# Editing a nanobody against a metal-sulfur cluster assembly factor

Target, a bacterial metal-sulfur cluster assembly factor: MNQNKLQKANPMNEAEVREVLKTVVDPEIGINIVDLGLIYKIETQPDSIRVELTMTSPTCPLHQVIITQMEQILRQNFPDAKNIDSQLVWYPPWSPDMMSDEAKSRLGWGL

Starting nanobody, numbered sequentially along its chain: EVQLVESGGGLVQAGGSLRLSCVASGITIGDGASAWYRQPPGNERDWVATILFQFTNYADSVKGRFTVSRDNAKNTLYLQMNSLEPEDTATYYCWDRPYNIWGQGTLVTVSS

This is the structural model for those sequences.
Amino acid sequence: MNQNKLQKANPMNEAEVREVLKTVVDPEIGINIVDLGLIYKIETQPDSIRVELTMTSPTCPLHQVIITQMEQILRQNFPDAKNIDSQLVWYPPWSPDMMSDEAKSRLGWGL
Amino acid sequence: EVQLVESGGGLVQAGGSLRLSCVASGITIGDGASAWYRQPPGNERDWVATILFQFTNYADSVKGRFTVSRDNAKNTLYLQMNSLEPEDTATYYCWDRPYNIWGQGTLVTVSS
Repeated sequence: MNQNKLQKANPMNEAEVREVLKTVVDPEIGINIVDLGLIYKIETQPDSIRVELTMTSPTCPLHQVIITQMEQILRQNFPDAKNIDSQLVWYPPWSPDMMSDEAKSRLGWGL
Repeated sequence: EVQLVESGGGLVQAGGSLRLSCVASGITIGDGASAWYRQPPGNERDWVATILFQFTNYADSVKGRFTVSRDNAKNTLYLQMNSLEPEDTATYYCWDRPYNIWGQGTLVTVSS
């Protein structure tokens, strides 16, 4: 095995990125951003990660906190990603129905 | 130190209205979901309404008659109950998800 970085080009896949993002917790709700349904799209290239995410409210001031934490954890877990791009999107508008069943149950949101 | 206190219950005629309040102390509500539940006499506690940020959801039995809201400046959750029916008679409880705490309840009695 050539250790001169020839093996560092392991492609990042969307499932691995999504699993890492489950460690990012909304500090007010106490549920991770994946189970909250905030992640709309994950795109990976050999040296980059692009994430489209939304917030539970367009006026929420927490978006910078969450984006900063998300980018930090992605850099820590994917050191070969030269570019990490976070895009805050507002369409479709988020609703609580986008949450996982576990998140809905924890919040008392009726099914 | 940490508590939710409901108020605004009482006796009201059918067709009438009441506004319940739930004042939080020692915590801040509005950081996540809050809800109203009710327990009719001799029955189990039933979900009534939930508010999460600007989103609300209601039990079918109260939809169109009840409105849940929050006032962050007053640290208070509200339930506006209109067109009350005798089957709305219950002890009403508020619940705050981030702290997983319940109030002590306020009794609403709707007479025909």

All structures here are predicted, and each binding outcome is computed from them rather than measured.

## 1. D31G, G32S, F55I

The starting design is the first reference. Its Asp31 lies near the target's like-charged Glu28, Gly32 grazes target Glu28 and Ile29, and Phe55 in CDR2 rests on target Trp94, Ser95, Pro96 and Trp109. What do D31G, G32S and F55I do to binding?

They are predicted to impair it, and the mutant has no reliable placement. Losing the aromatic ring may matter, but the edits cannot be separated.

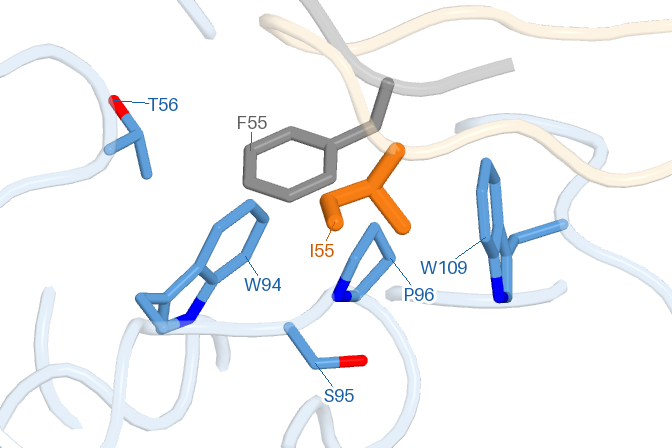
F55I beside target Trp94, Pro96 and Trp109, with the old side chain gray, the new one orange and target residues blue. Here and below, any dashes link polar atoms that lie close in one sampled model; the description keeps to bonds found in a majority of the models.

## 2. D31N

Binder Asp31, in CDR1, puts a negative charge near target Glu28. Is D31N a good idea or a bad one?

Neither, really: predicted binding holds steady, and the reference stays. Asn31 makes a backbone hydrogen bond to target Glu28, but the charge repulsion apparently costs little to begin with.

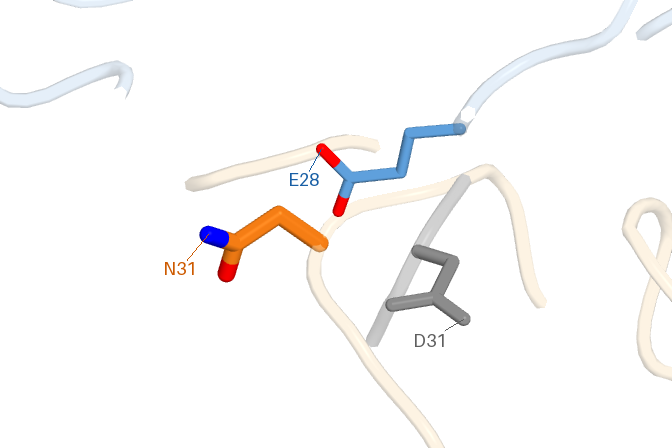
D31N beside target Glu28.

## 3. F55Q

Binder Phe55 covers target Trp94, Ser95, Pro96 and Trp109. Would F55Q hurt binding?

Yes, it is predicted to hurt, and no dependable pose emerges. Tryptophan and proline offer broad ring surfaces, which probably suit phenylalanine better than a flexible, polar glutamine.

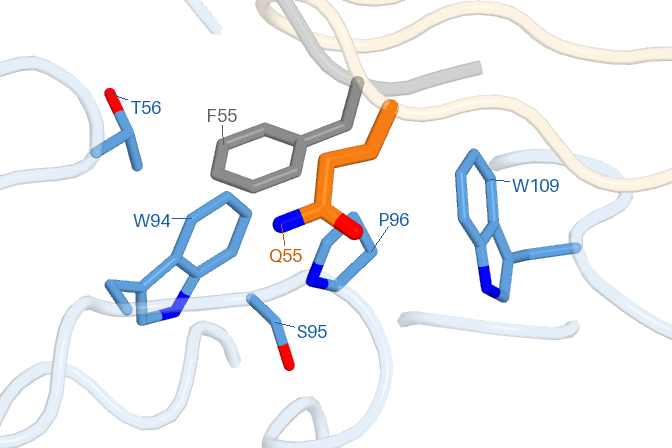
F55Q beside target Trp94, Ser95, Pro96 and Trp109.

## 4. N57M, R97L

Binder Asn57 in CDR2 touches target Trp109. Arg97 in CDR3 lies against target Arg106 and Leu107, hydrogen-bonding to the Arg106 backbone despite their like charges. How do N57M and R97L affect binding?

They impair it in the prediction, leaving the binder's position uncertain. Leucine's side chain cannot hydrogen-bond, which may contribute, though either edit could be responsible.

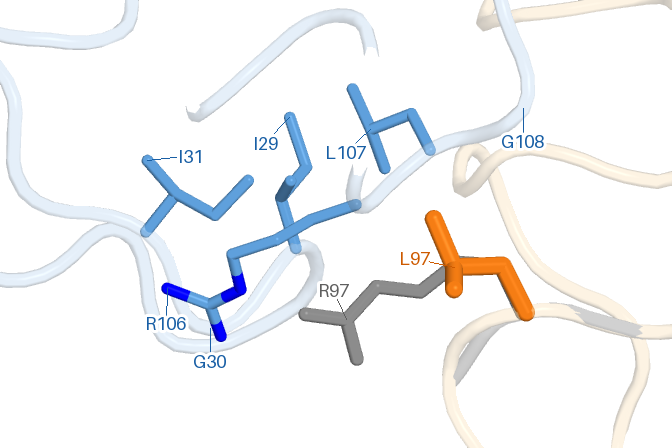
R97L, laid onto the reference's pose, near target Ile29, Arg106 and Leu107.

## 5. D31L, F53S, F55Y

Binder Asp31 neighbors target Glu28, Phe53 in CDR2 meets target Ile29, Thr56 and Trp94, and Phe55 covers the target's tryptophan and proline patch. Are D31L, F53S and F55Y a good idea?

A bad one: modelled binding drops, with no convincing pose. Serine gives up much nonpolar surface at position 53, a plausible but unisolated cause.

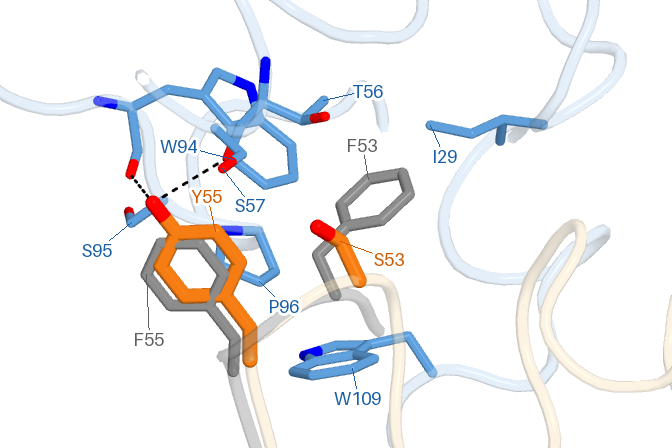
F55Y and F53S near target Ile29, Thr56, Trp94 and Trp109.

## 6. G32A, N57K

Binder Gly32 in CDR1 only brushes target Glu28 and Ile29, while Asn57 touches target Trp109. Would G32A and N57K hurt binding?

No, they are predicted to help greatly, and this mutant becomes the reference. Ala32 reaches target Leu107, and Lys57 both lies against target Trp109 and hydrogen-bonds to its backbone, although Phe53 loses target Thr56. The added methyl group and lysine's longer reach could each contribute.

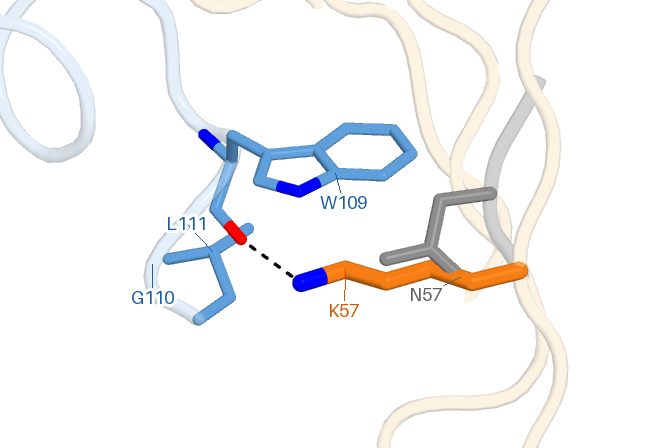
N57K beside target Trp109, Gly110 and Leu111.

## 7. T50R

Binder Thr50 in CDR2 sits against target Trp109. What does T50R do to binding?

It is predicted to impair it severely, and the binder cannot be placed reliably. A long, charged arginine probably does not fit the space that threonine occupies.

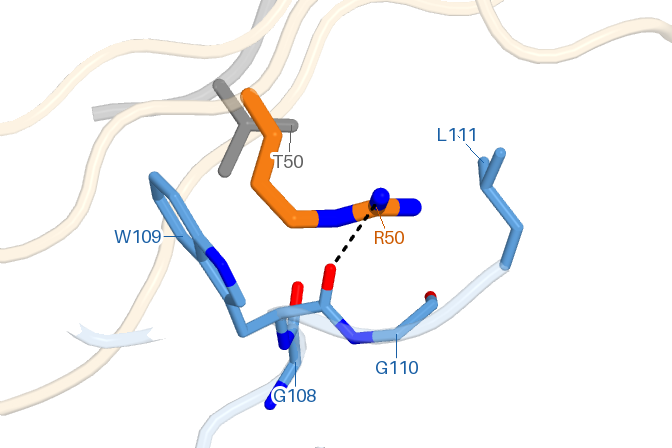
T50R near target Gly108, Trp109 and Gly110.

## 8. R97L

Binder Arg97 now hydrogen-bonds to the backbone of target Ser105 and Arg106 and touches target Arg106, Leu107 and Gly108. Is R97L alone a good idea or a bad one?

A bad one: predicted binding drops. Leu97 keeps only target Leu107, and Phe53 regaining target Thr56 does not compensate. The lost hydrogen bonds and narrower contact are the likely costs.

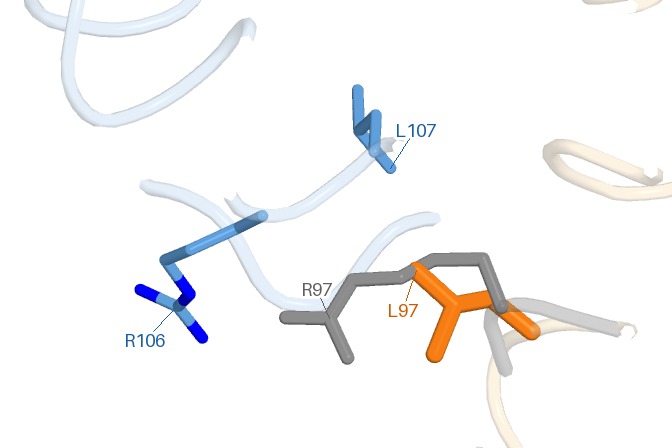
R97L near target Arg106 and Leu107, with the old binder laid onto the new pose.

## 9. F53Y

Binder Phe53 rests against target Ile29 and Trp94. Would F53Y hurt binding?

Yes, it is predicted to hurt. Tyr53 touches and hydrogen-bonds to target Thr56 and keeps Trp94, but leaves Ile29. The pose shifts: among other changes, binder Thr50 gains a hydrogen bond to target Gly108, while Ala33 loses its backbone bond to target Leu107. Accommodating the hydroxyl seems to cost more than the new bonds return.

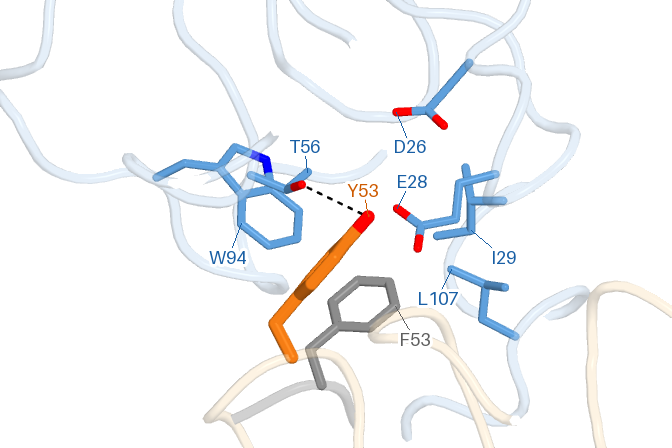
F53Y near target Ile29, Thr56 and Trp94.

## 10. F53A, Q54G, R97V

Binder Phe53 meets target Ile29 and Trp94, Gln54 skims target Thr56, and Arg97 engages target Ser105 through Gly108. How do F53A, Q54G and R97V affect binding?

They impair modelled binding. Ala53 hardly reaches the target, Gly54 has no lasting contact, and Val97 keeps only target Leu107. In a shifted pose, binder Leu52 picks up target Ile29, Trp94 and Met99, perhaps partly filling in for the missing ring.

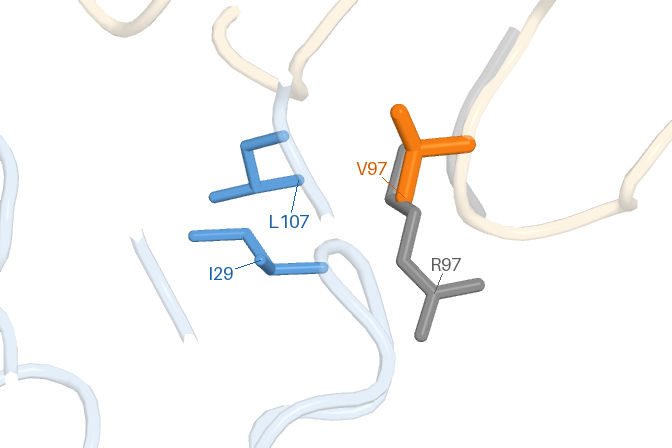
R97V near target Ile29 and Leu107, with the old binder laid onto the new pose.

## 11. R97Y

Binder Arg97 bonds to the backbone of target Ser105 and Arg106 and lies along Arg106 through Gly108. Is R97Y a good idea or a bad one?

A good one: predicted affinity rises, making this mutant the reference. Tyr97 contacts target Ile29, Arg106 and Leu107, hydrogen-bonding to Arg106 and the Ile29 backbone. Nearby contacts rearrange, with binder Trp47 reaching target Gly110 and Thr50 bonding to target Gly108. Tyrosine probably helps by combining a broad ring with a hydrogen-bonding tip, both of which leucine lacks.

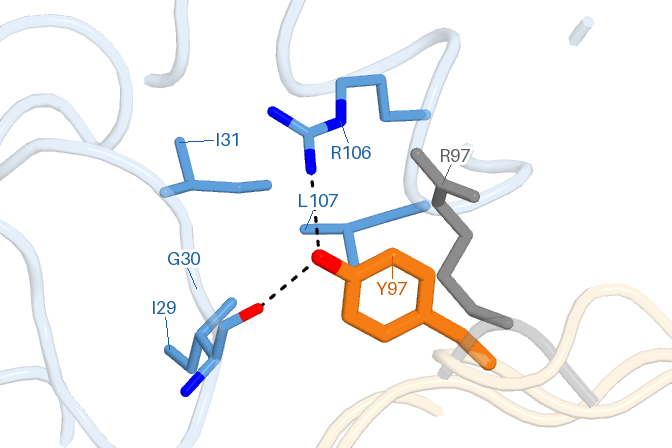
R97Y near target Ile29, Arg106 and Leu107, with the old binder laid onto the new pose.

## 12. D31M

Binder Asp31 now has no consistent partner on the target. Would D31M hurt binding?

No, it is expected to have no real effect, and the reference stays. Met31 also stays clear of the target, which likely explains the tolerance. Binder Lys57 loses a contact with target Gly110 at no evident cost.

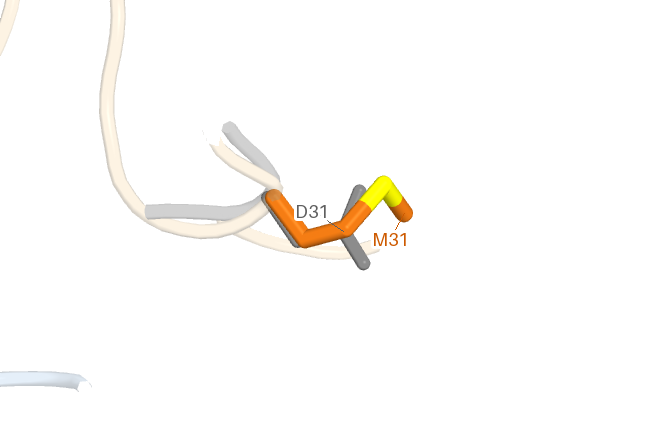
D31M, with no target residue near enough to draw.

## 13. S34N, F53G, Y97K

Binder Ser34 in CDR1 has no regular target contact, Phe53 now touches target Ile29, Thr56 and Trp94, and Tyr97 bridges target Ile29, Arg106 and Leu107. What do S34N, F53G and Y97K do to binding?

They are predicted to impair it greatly, with no trustworthy pose. Removing both aromatic rings is the likely cause, though no edit's share is known.

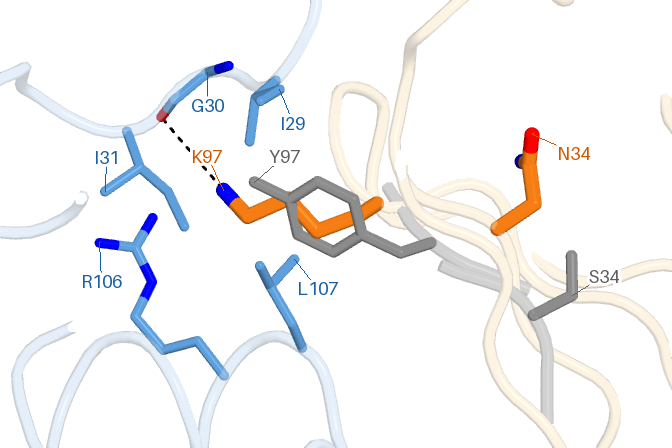
Y97K and S34N, with target Ile29, Arg106 and Leu107.

## 14. S34M

Binder Ser34 does not steadily touch the target. Is S34M a good idea or a bad one?

Neither: computed binding is about the same, so the edit is not kept. Met34 finds no lasting partner either, suggesting that this side chain contributes little to the interface.

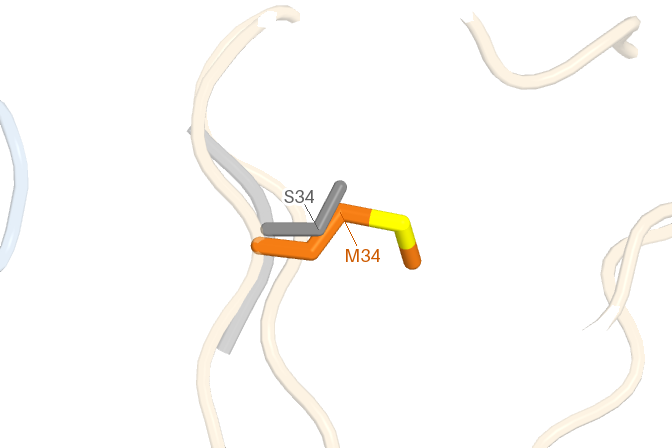
S34M, with no target residue near enough to draw.

## 15. L52G, F53R, Y97H

Binder Leu52 in CDR2 nestles against target Pro96, Met99 and Trp109. Phe53 meets target Ile29, Thr56 and Trp94, and Tyr97 spans target Ile29, Arg106 and Leu107. Would L52G, F53R and Y97H hurt binding?

Yes, they are predicted to hurt badly, and the pose is unresolved. Together they probably strip away nonpolar contact while bringing a charge to a largely hydrophobic surface.

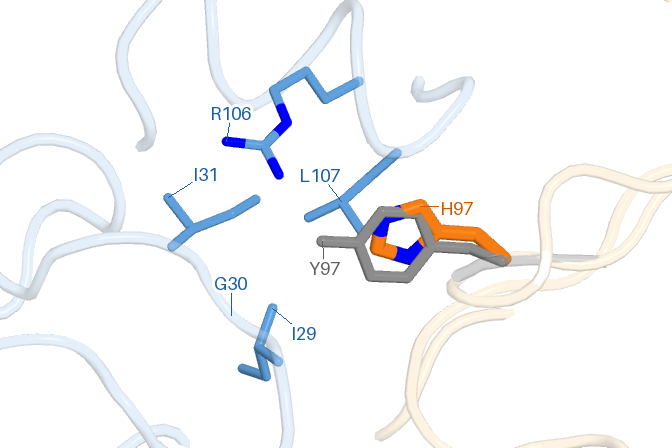
Y97H, laid onto the reference's pose, near target Ile29, Arg106 and Leu107.

## 16. F55R, Y97F

Binder Phe55 covers target Trp94, Ser95, Pro96 and Trp109, while Tyr97 hydrogen-bonds to target Ile29 and Arg106. How do F55R and Y97F affect binding?

They sharply impair predicted binding, leaving no reliable placement. Harm from arginine would agree with F55Q, but losing tyrosine's hydroxyl may also matter.

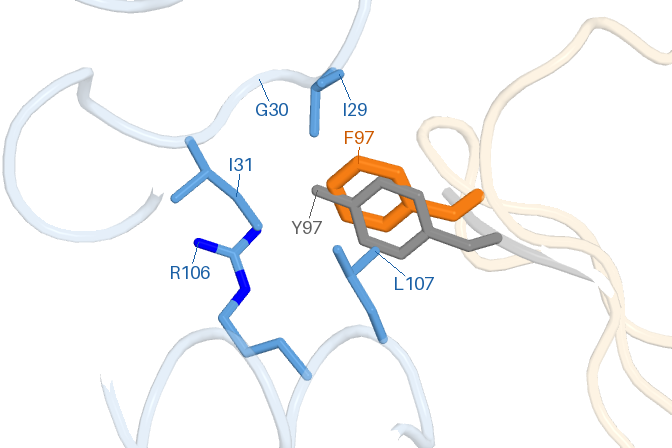
Y97F near target Ile29, Arg106 and Leu107.

## 17. F53A

Binder Phe53 lies against target Ile29, Thr56 and Trp94. Is F53A alone a good idea?

A very bad one: modelled binding drops steeply. Ala53 holds no consistent target contact, presumably because a methyl group cannot span the gap the ring fills.

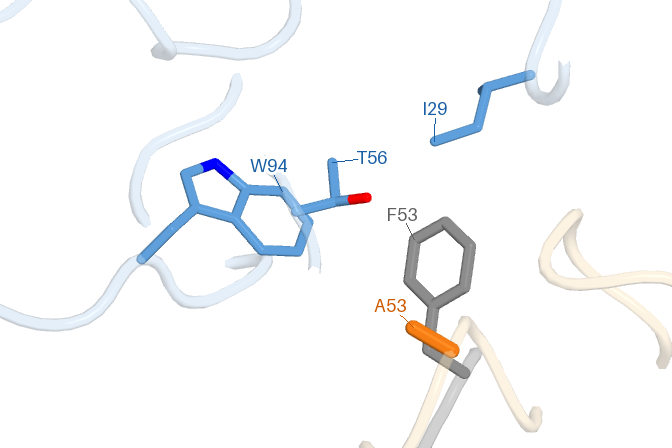
F53A near target Ile29, Thr56 and Trp94.

## 18. T28D, D31M, A32I

In this reference, binder Thr28, Asp31 and Ala32, all in CDR1, lack stable target contacts. Would T28D, D31M and A32I hurt binding?

No, they are predicted to help, and the mutant becomes the reference. Ile32 reaches target Ile29 and binder Leu52 regains target Leu107, while Asp28 and Met31 remain without steady partners. As D31M alone changes little, the larger hydrophobic side chain at 32 is a plausible explanation, but its effect is not separated from the other edits.

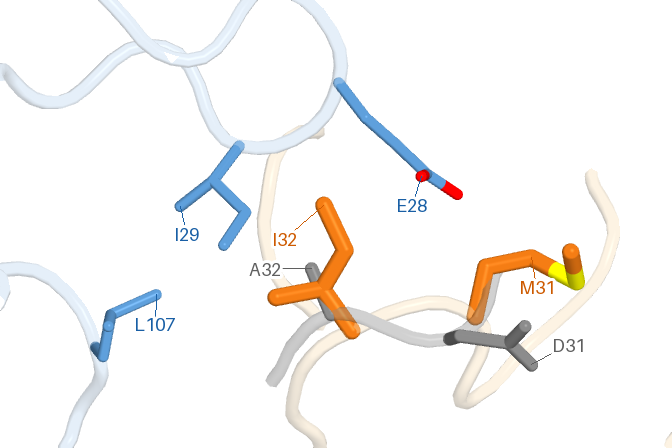
A32I and D31M, with target Glu28, Ile29 and Leu107.

## The resulting design and what the target favors

Mutant 18 is the best overall and is predicted to bind far better than the start, from which it differs by T28D, D31M, G32I, N57K and R97Y.

Final sequence: EVQLVESGGGLVQAGGSLRLSCVASGIDIGMIASAWYRQPPGNERDWVATILFQFTKYADSVKGRFTVSRDNAKNTLYLQMNSLEPEDTATYYCWDYPYNIWGQGTLVTVSS

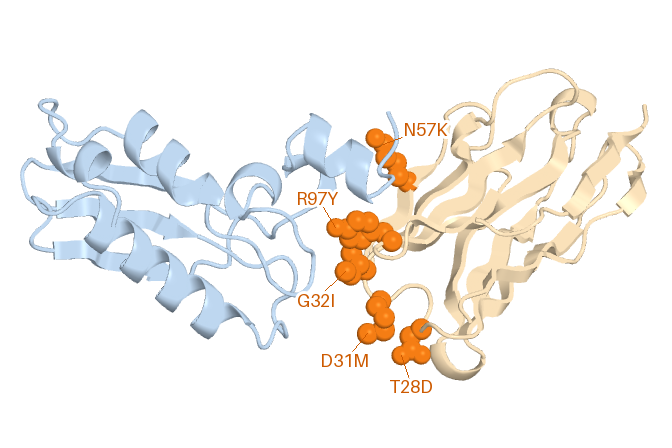
The final complex, with the target pale blue, the binder pale orange and side chains that differ from the start as orange spheres.

The predictions favor a hydrophobic CDR2: Phe53 against target Ile29, Thr56 and Trp94, Phe55 across target Trp94, Pro96 and Trp109, and Leu52 beside them. At binder position 97 they favor tyrosine, which meets target Ile29 and Leu107 and hydrogen-bonds to the Ile29 backbone.

Around this core, the binder's compact Thr50 and long Lys57 touch target Trp109 and bond to the backbone on either side of it, while nonpolar Ile32 meets target Ile29. Support for Lys57 and Ile32 comes only from combined edits. Binder Ala33, Trp47 and Trp95 also contact the target but are untested.

The predictions argue against shrinking Phe53 or adding a hydroxyl to it, replacing Phe55 with a polar side chain, putting arginine at 50, or using a purely aliphatic residue at 97. Single edits tried at binder positions 31 and 34 make little predicted difference.